# A minibinder meets a sushi domain

A phenylalanine projects from a loop of the target, a sushi domain-containing protein from birds, and helices 3 and 4 of an 81-residue minibinder gather around it. All structures and outcomes here are computed, so experiments could tell a different story.

Target: ITCIDGKWQSPPHCEDVRCDPPRQIAGGSIDGIRKSKYMPGESANYQCWKNFKMTGPSTVVCKNGTWTELPTCKGQAGRCGTPPAIQSGELLHFPLLEYQEGDTVEYKCPDFYILEGSPTITCRSGQWTDPPVCRGRLKCVLGGQRLCDCSSCLLLRP

Starting binder: SLRRMRRLLRRMFPGELTEAMIEAILNDPKGQEVVRRYLEVMDEIRRSGMSPGEKRDISEVADRYLRNFARDFRRDYLASQ

Structure prediction before any mutation:
Amino acid sequence: ITCIDGKWQSPPHCEDVRCDPPRQIAGGSIDGIRKSKYMPGESANYQCWKNFKMTGPSTVVCKNGTWTELPTCKGQAGRCGTPPAIQSGELLHFPLLEYQEGDTVEYKCPDFYILEGSPTITCRSGQWTDPPVCRGRLKCVLGGQRLCDCSSCLLLRP
Amino acid sequence: SLRRMRRLLRRMFPGELTEAMIEAILNDPKGQEVVRRYLEVMDEIRRSGMSPGEKRDISEVADRYLRNFARDFRRDYLASQ
Repeated sequence: ITCIDGKWQSPPHCEDVRCDPPRQIAGGSIDGIRKSKYMPGESANYQCWKNFKMTGPSTVVCKNGTWTELPTCKGQAGRCGTPPAIQSGELLHFPLLEYQEGDTVEYKCPDFYILEGSPTITCRSGQWTDPPVCRGRLKCVLGGQRLCDCSSCLLLRP
Repeated sequence: SLRRMRRLLRRMFPGELTEAMIEAILNDPKGQEVVRRYLEVMDEIRRSGMSPGEKRDISEVADRYLRNFARDFRRDYLASQ
């Protein structure tokens, strides 16, 4: 397998066009049973928790492996619910069920992950600011079926 | 109560936490507080009028925190032996 024009050259294979479960949103939940996978065209419905008001459409649809725009649940009186979970990262302190306007929470990443964005998020107007991302090192693999950025595949060039 | 906290840790972490580790967690003020807060959240979920989705999502957040705390505690405990 060779890297040409920024892409690995590999045999064709079917991509999984199913969706993972829609993201957990602060102050709201998927209504009903949350499946581990959703077929294209399948939908999921969100419901805001008590004392949270929804903005945006309550129904999201799986299209080609991704969800349509998710709604936002904003807490009344500027309050926020539990902070969002992030992939490969953790909250520094035990989460509360409810936070006030201006409250902050902090995340940490595991060893060998890079924290991108702000490690701290703030409750503003009933909504958390954007949480950070914990990003592990990407590597190009031969025979592995991970997409890579061939402009970054220095390990394969002489 | 400590008895309830011990029962929880045995149930949640079978084969992962020894009895010595469980006692070490509960003798540590931070460890006891984390377990206490976890039980308080679970009790509130049971008593509240939360929707099933709300109960599930809040439980997942609390479960994740406790599991990660126990993992880190176990690692540190074993390194100190």

That phenylalanine is target Phe94. Helix 3 rests on it and on target Leu97, while helix 4 also reaches target Trp49 and a polar patch running from Ser29 to Arg34. Each round makes substitutions in the incumbent, the best binder so far.

## The flanks of the Phe94 loop and the polar patch

Problem 1: Which way does asparagine 68 to arginine shift predicted affinity?

Solution: Upward, and this variant becomes the incumbent. On helix 4, Asn68 hydrogen-bonds to target Glu90. Arg68 gives up that bond but still packs there, and it bonds to the backbone of target Leu91. Longer reach and a positive charge beside an acid plausibly outweigh the nearby positive charge of target Lys108.

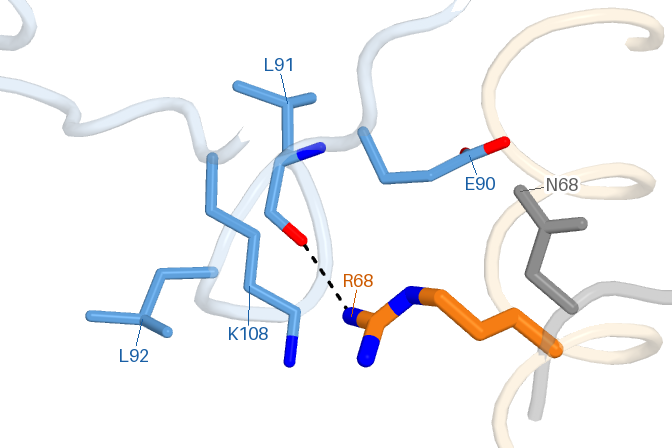
Asparagine 68 to arginine near target Glu90, Leu91 and Lys108, with the old side chain gray, the new one orange and target residues blue. Dashes in these pictures mark polar contacts in a single prediction; the text goes by what most predictions agree on, which may be fewer bonds.

Problem 2: What does glycine 53 to aspartate do to the bound state?

Solution: It is strongly destabilised in the model, so Gly53 stays. The backbone hydrogen bond from this helix 4 position to target Ser29 disappears, and the new acid sits near target Asp31. Binder Val61 and Arg64 also lose contacts, suggesting that in this setting the helix shifts to accommodate it.

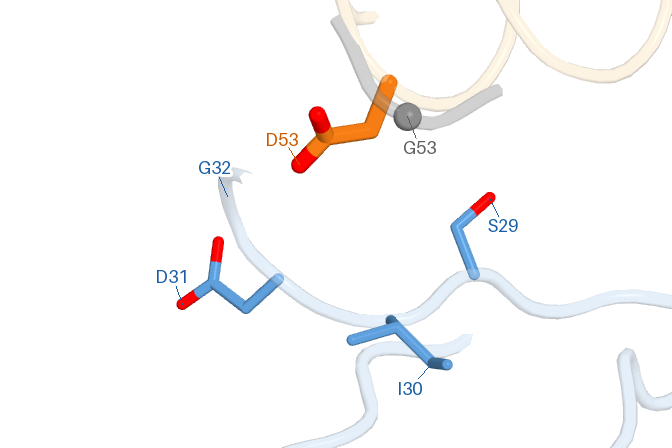
Glycine 53 to aspartate beside target Ser29, Ile30, Asp31 and Gly32.

## Helix 3 against Leu97 and Phe94

Problem 3: Which binds more strongly in the model, glutamate 44 to aspartate or the incumbent?

Solution: The incumbent. Both acids pack on target Leu97, so the contacts leave the loss unexplained. Aspartate may simply offer the leucine less hydrocarbon to lean on.

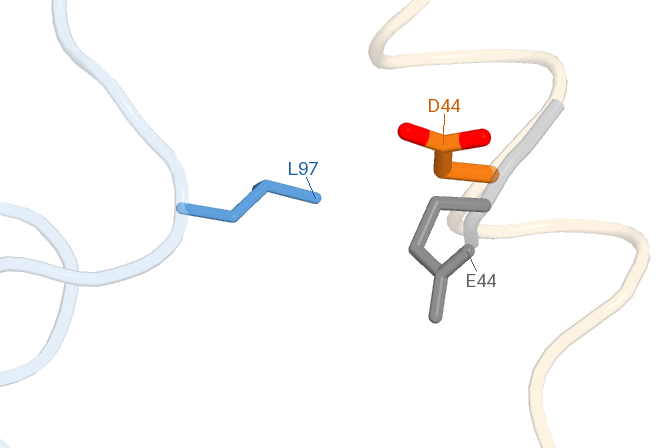
Glutamate 44 to aspartate next to target Leu97.

Problem 4: Is tyrosine 38 to alanine predicted to give a stronger binder, a weaker one or no change?

Solution: A weaker one, so Tyr38 stays. Alanine still touches target Phe94, but a methyl group presumably covers much less of it than an aromatic ring does.

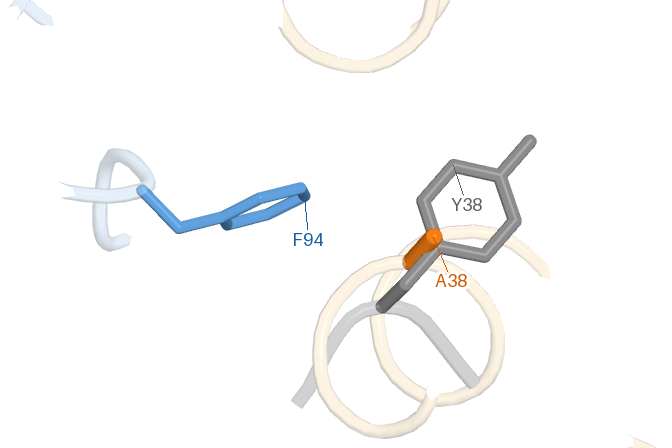
Tyrosine 38 to alanine against target Phe94.

## Along helix 4

Problem 5: Where does aspartate 57 to tyrosine send affinity?

Solution: Sharply downward, by prediction, and Asp57 stays. Aspartate hydrogen-bonds to target Ser29, whereas tyrosine packs on target Trp49 and bonds to the backbone of target Pro83. Binder Gly53 and Arg56 lose their bonds to target Ser29 and Ile30, and binder Val41 leaves target Phe94. The ring seems to gain its contacts at its neighbours' expense.

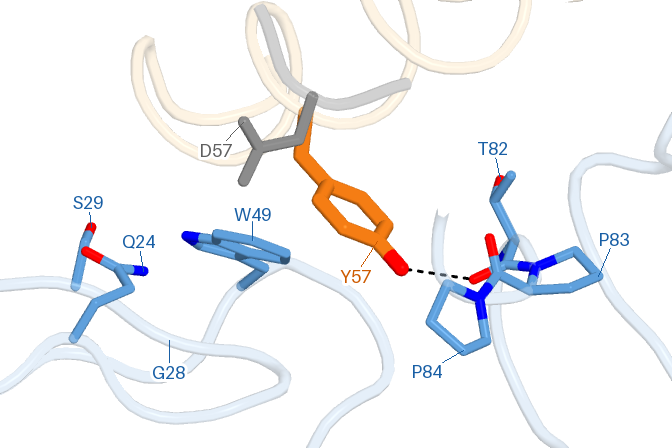
Aspartate 57 to tyrosine among target Ser29, Trp49 and Pro83.

Problem 6: How does arginine 64 to lysine affect the bound state?

Solution: Its computed stability is about the same, and the incumbent keeps Arg64. Lysine preserves the hydrogen bonds to the backbone of target Ile86 and Gly89 but drops the salt bridge to target Glu90. That bridge apparently adds little.

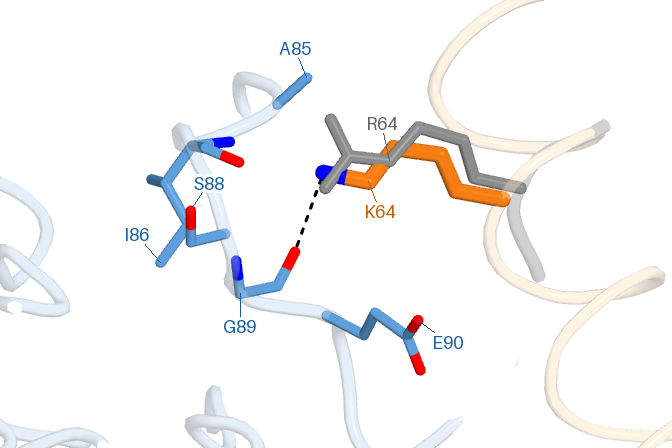
Arginine 64 to lysine near target Ile86, Gly89 and Glu90.

Problem 7: How does glutamate 54 to glycine rank against the incumbent?

Solution: The incumbent is expected to bind more strongly. Glu54 packs on target Trp49 and bonds to the backbone of target Lys50. Glycine does neither, and it also tends to loosen helices. A new backbone bond to target Ser29 and packing by binder Met50 on target Trp49 seem insufficient compensation.

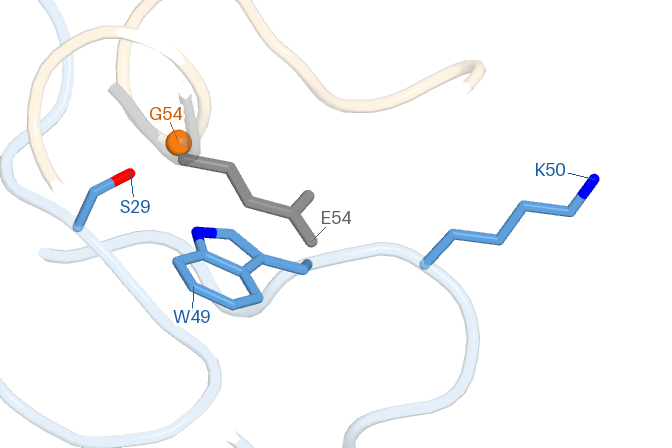
Glutamate 54 to glycine near target Ser29, Trp49 and Lys50.

## The hydrophobic face

Problem 8: Stronger, weaker or unchanged: where do arginine 37 to phenylalanine, serine 48 to glutamine and isoleucine 58 to phenylalanine together belong?

Solution: Much weaker in the prediction, and all are discarded. In the incumbent, Arg37 lies on target Phe94, Ile58 lies on target Trp49 and Leu97, and loop residue Ser48 has no lasting partner. The variant cannot be placed reliably on the target. The new rings may crowd the interface, but no single substitution can be blamed.

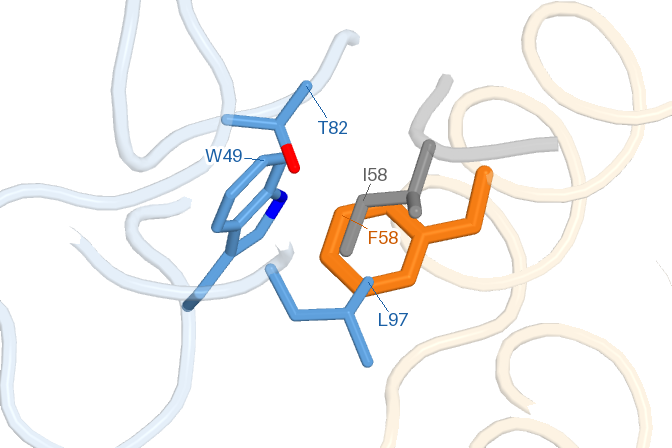
Isoleucine 58 to phenylalanine near target Trp49, Thr82 and Leu97.

Problem 9: In which direction does tyrosine 65 to leucine move affinity?

Solution: It likely drops steeply, so Tyr65 stays. From helix 4, the tyrosine lies along target Leu91 through Pro95 and hydrogen-bonds to the backbone of target Leu92 and Phe94. With leucine, the model finds no trustworthy binding arrangement. Greasiness alone apparently cannot replace a flat ring with a hydroxyl.

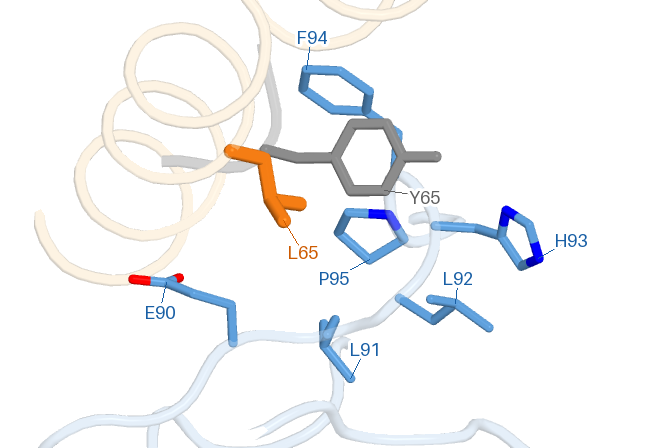
Tyrosine 65 to leucine along target Leu91 through Pro95.

Problem 10: What is the impact of glutamate 44 to glutamine on the bound state?

Solution: It is predicted to be destabilised, and Glu44 remains. Glutamine still packs on target Leu97, though binder Arg64 loses its bond to target Gly89. Together with round 3, this suggests that both length and charge matter, although the contacts reveal no partner for the charge.

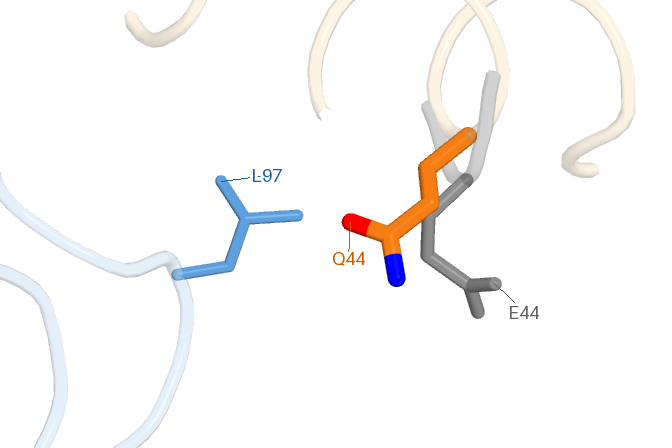
Glutamate 44 to glutamine next to target Leu97.

Problem 11: Which should bind more strongly, alanine 62 to phenylalanine or the incumbent?

Solution: The variant appears stronger and takes over. On helix 4, Ala62 touches only target Phe94, while the new ring also reaches target Thr82, Pro95, Leu96 and Leu97. Binder Ile45 now meets that last leucine too. Filling this mostly hydrophobic space seems worth the contacts that binder Arg56, Ile58 and Tyr65 give up.

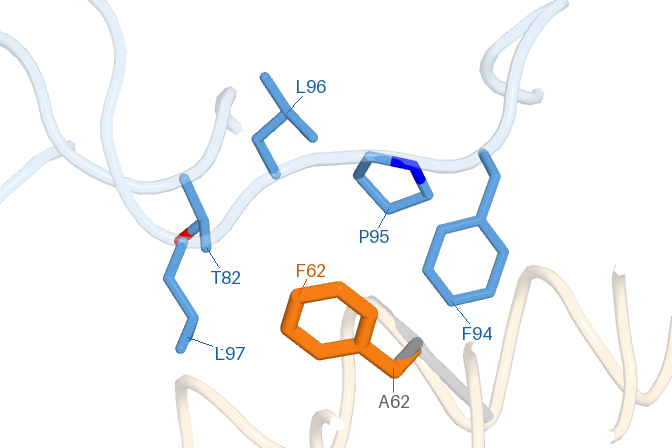
Alanine 62 to phenylalanine among target Thr82 and Phe94 through Leu97.

## The polar patch and the rim

Problem 12: Do glycine 53 to aspartate, lysine 55 to arginine and aspartate 63 to threonine together make a stronger, weaker or unchanged binder?

Solution: A stronger one, by prediction, and all are carried forward. Gly53 only grazes target Ser29 in the incumbent. Asp53 makes a backbone hydrogen bond to it, bonds to the backbone of target Gly32 and packs on target Asp31 despite their shared charge. Positions 55 and 63 have no lasting target contact before or after.

The same aspartate fares badly in round 2, so context matters. Its companions or the newly acquired Phe62 could make the difference, and this round cannot assign credit.

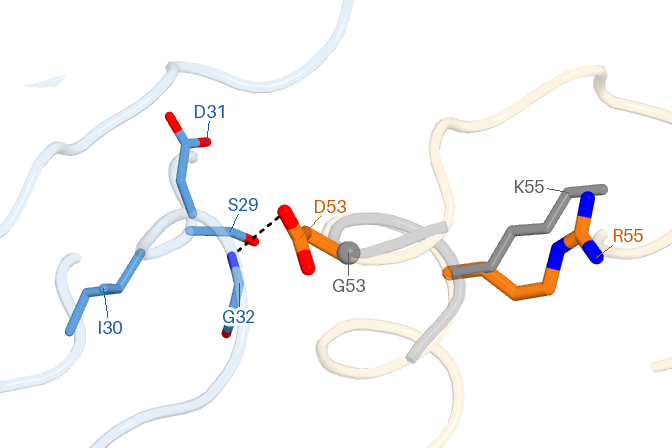
Glycine 53 to aspartate and lysine 55 to arginine, with target Ser29 through Gly32.

Problem 13: Which way do glutamate 44 to glutamine, arginine 56 to glutamate and arginine 64 to leucine push affinity?

Solution: Downward in the model, so none is kept. Arg56 bonds to the backbone of target Ile30 and Gly32. Glu56 makes no lasting contact, even though its charge should suit nearby target Arg34, and binder Asp53 loses contacts too. Position 64 is marginal with either residue, and a new salt bridge from binder Arg71 to target Glu90 does not rescue the set. Gln44 still meets target Leu97 but is unfavorable alone, so the blame may be shared.

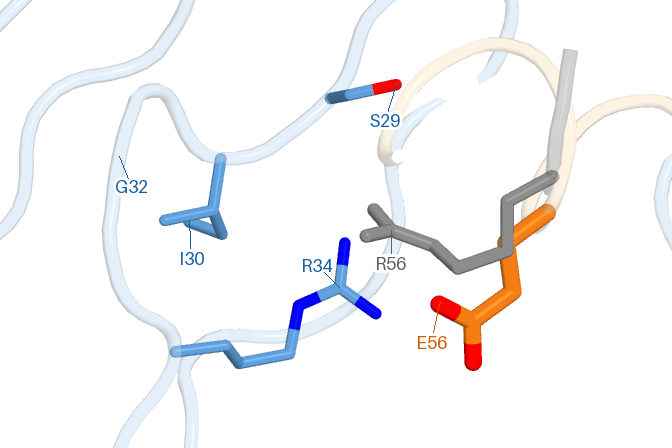
Arginine 56 to glutamate near target Ile30, Gly32 and Arg34.

Problem 14: What happens to the bound state with isoleucine 45 to valine, aspartate 53 to histidine, arginine 56 to glutamate and aspartate 57 to arginine?

Solution: It is computed to be less stable, and the incumbent stands. Val45 only brushes target Leu97, while His53 and Glu56 give up the hydrogen bonds around target Ser29 to Gly32. Arg57 trades target Ser29 and a salt bridge with target Arg34 for target Trp49 and the backbone of Thr82 and Pro83. Losing the polar patch is a plausible cause, though no substitution is isolated.

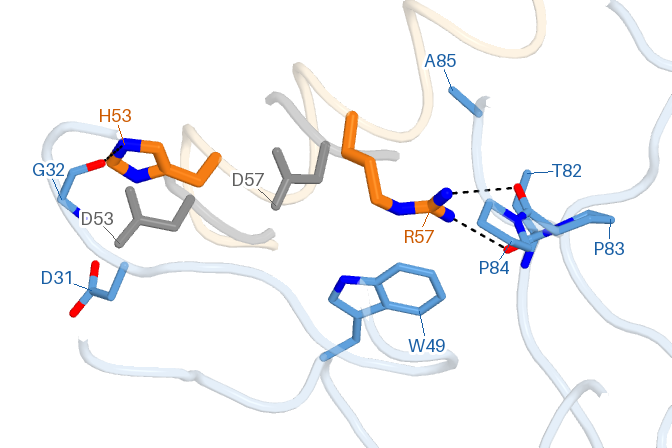
Aspartate 57 to arginine and aspartate 53 to histidine, with target Asp31, Gly32, Trp49, Thr82 and Pro83.

Problem 15: How does a variant combining alanine 20 to glutamate, valine 34 to isoleucine, valine 41 to alanine and serine 48 to aspartate rank against the incumbent?

Solution: It is predicted to bind more strongly and becomes the incumbent. On helix 3, the larger Ile34 firms up a faint contact with target Phe94, while Ala41 eases away from target Leu97. Asp48 grazes the oppositely charged target Lys50, and Glu20, on helix 2, has no lasting target contact. Elsewhere, binder Val61 gains a contact while Phe62 and Tyr65 each give some ground. Better packing may help, but the contributions cannot be separated.

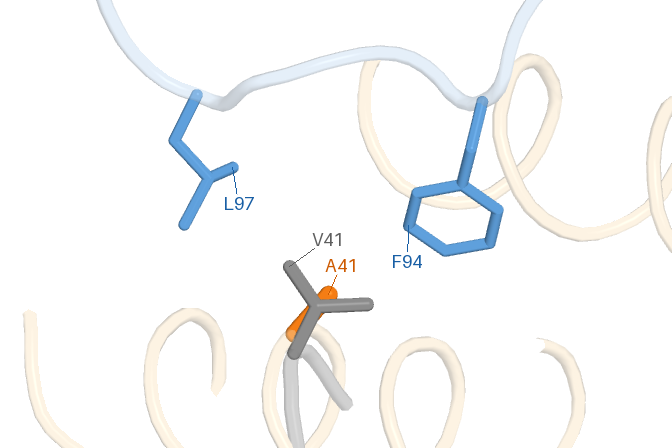
Valine 41 to alanine near target Phe94 and Leu97.

Problem 16: Which bin suits aspartate 57 to threonine: stronger, weaker or no change?

Solution: Far weaker, the model predicts, so Asp57 stays. Threonine packs on target Ser29 and Trp49 but lacks aspartate's hydrogen bond to the serine and its salt bridge with target Arg34. Binder Asp53 loses its hold as well, though Arg64 and Tyr65 regain backbone bonds. With both small and large replacements faring poorly, the short acid itself seems to matter.

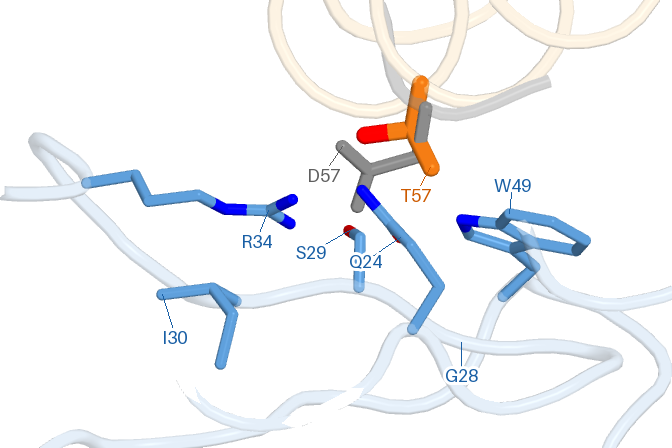
Aspartate 57 to threonine among target Gln24, Ser29, Arg34 and Trp49.

Problem 17: How does affinity respond to arginine 37 to tyrosine, glutamate 54 to histidine and isoleucine 58 to valine?

Solution: It likely falls, and the incumbent is retained. Tyr37 still packs on target Phe94, and Val58 on target Trp49 and Thr82. His54 keeps the tryptophan contact but loses the bond to the backbone of target Lys50. That loss echoes round 7, although the other substitutions may also contribute.

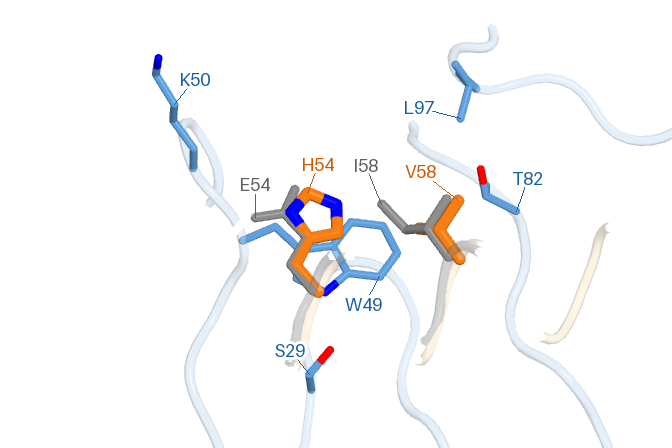
Isoleucine 58 to valine and glutamate 54 to histidine near target Trp49, Lys50 and Thr82.

## The whole interface

The best design carries the substitutions from rounds 1, 11, 12 and 15. Its interface is modelled with confidence, and it is predicted to bind far better than the starting design.

Final binder: SLRRMRRLLRRMFPGELTEEMIEAILNDPKGQEIVRRYLEAMDEIRRDGMSPDERRDISEVFTRYLRRFARDFRRDYLASQ

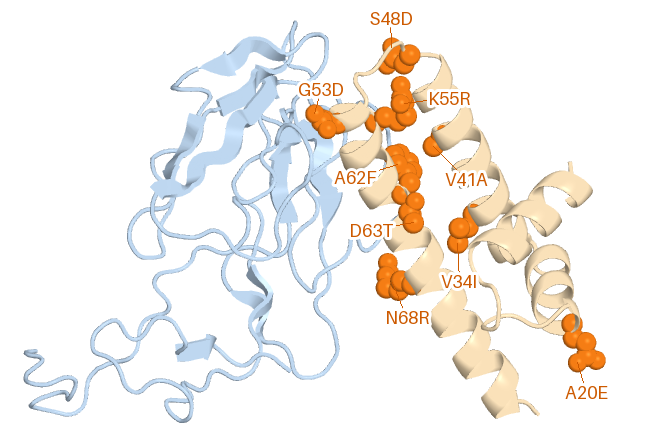
The final complex, with the target pale blue, the binder pale orange and side chains that differ from the start as orange spheres.

The predictions favor aromatic side chains at binder positions 38, 62 and 65, covering the loop around target Phe94. Binder Ile34, Arg37, Ile45 and Ile58 complete the packing, though their roles are tested only in combinations. Glutamate is preferred at 44, against target Leu97, and at 54, against target Trp49 and Lys50.

At the polar patch, they favor Asp57 facing target Ser29 and Arg34, probably supported by binder Arg56 bonding to the target backbone. Aspartate at 53 suits only some contexts. Near target Glu90, arginine beats asparagine at 68, while 64 accepts arginine or lysine.

The changes to avoid, by these predictions, are stripping the ring from Tyr38 or Tyr65, replacing Asp57, shortening or neutralising Glu44, and trading Glu54 for glycine. Added bulk looks useful where it fills open space, as at 62, and costly where it displaces a polar network, as at 57.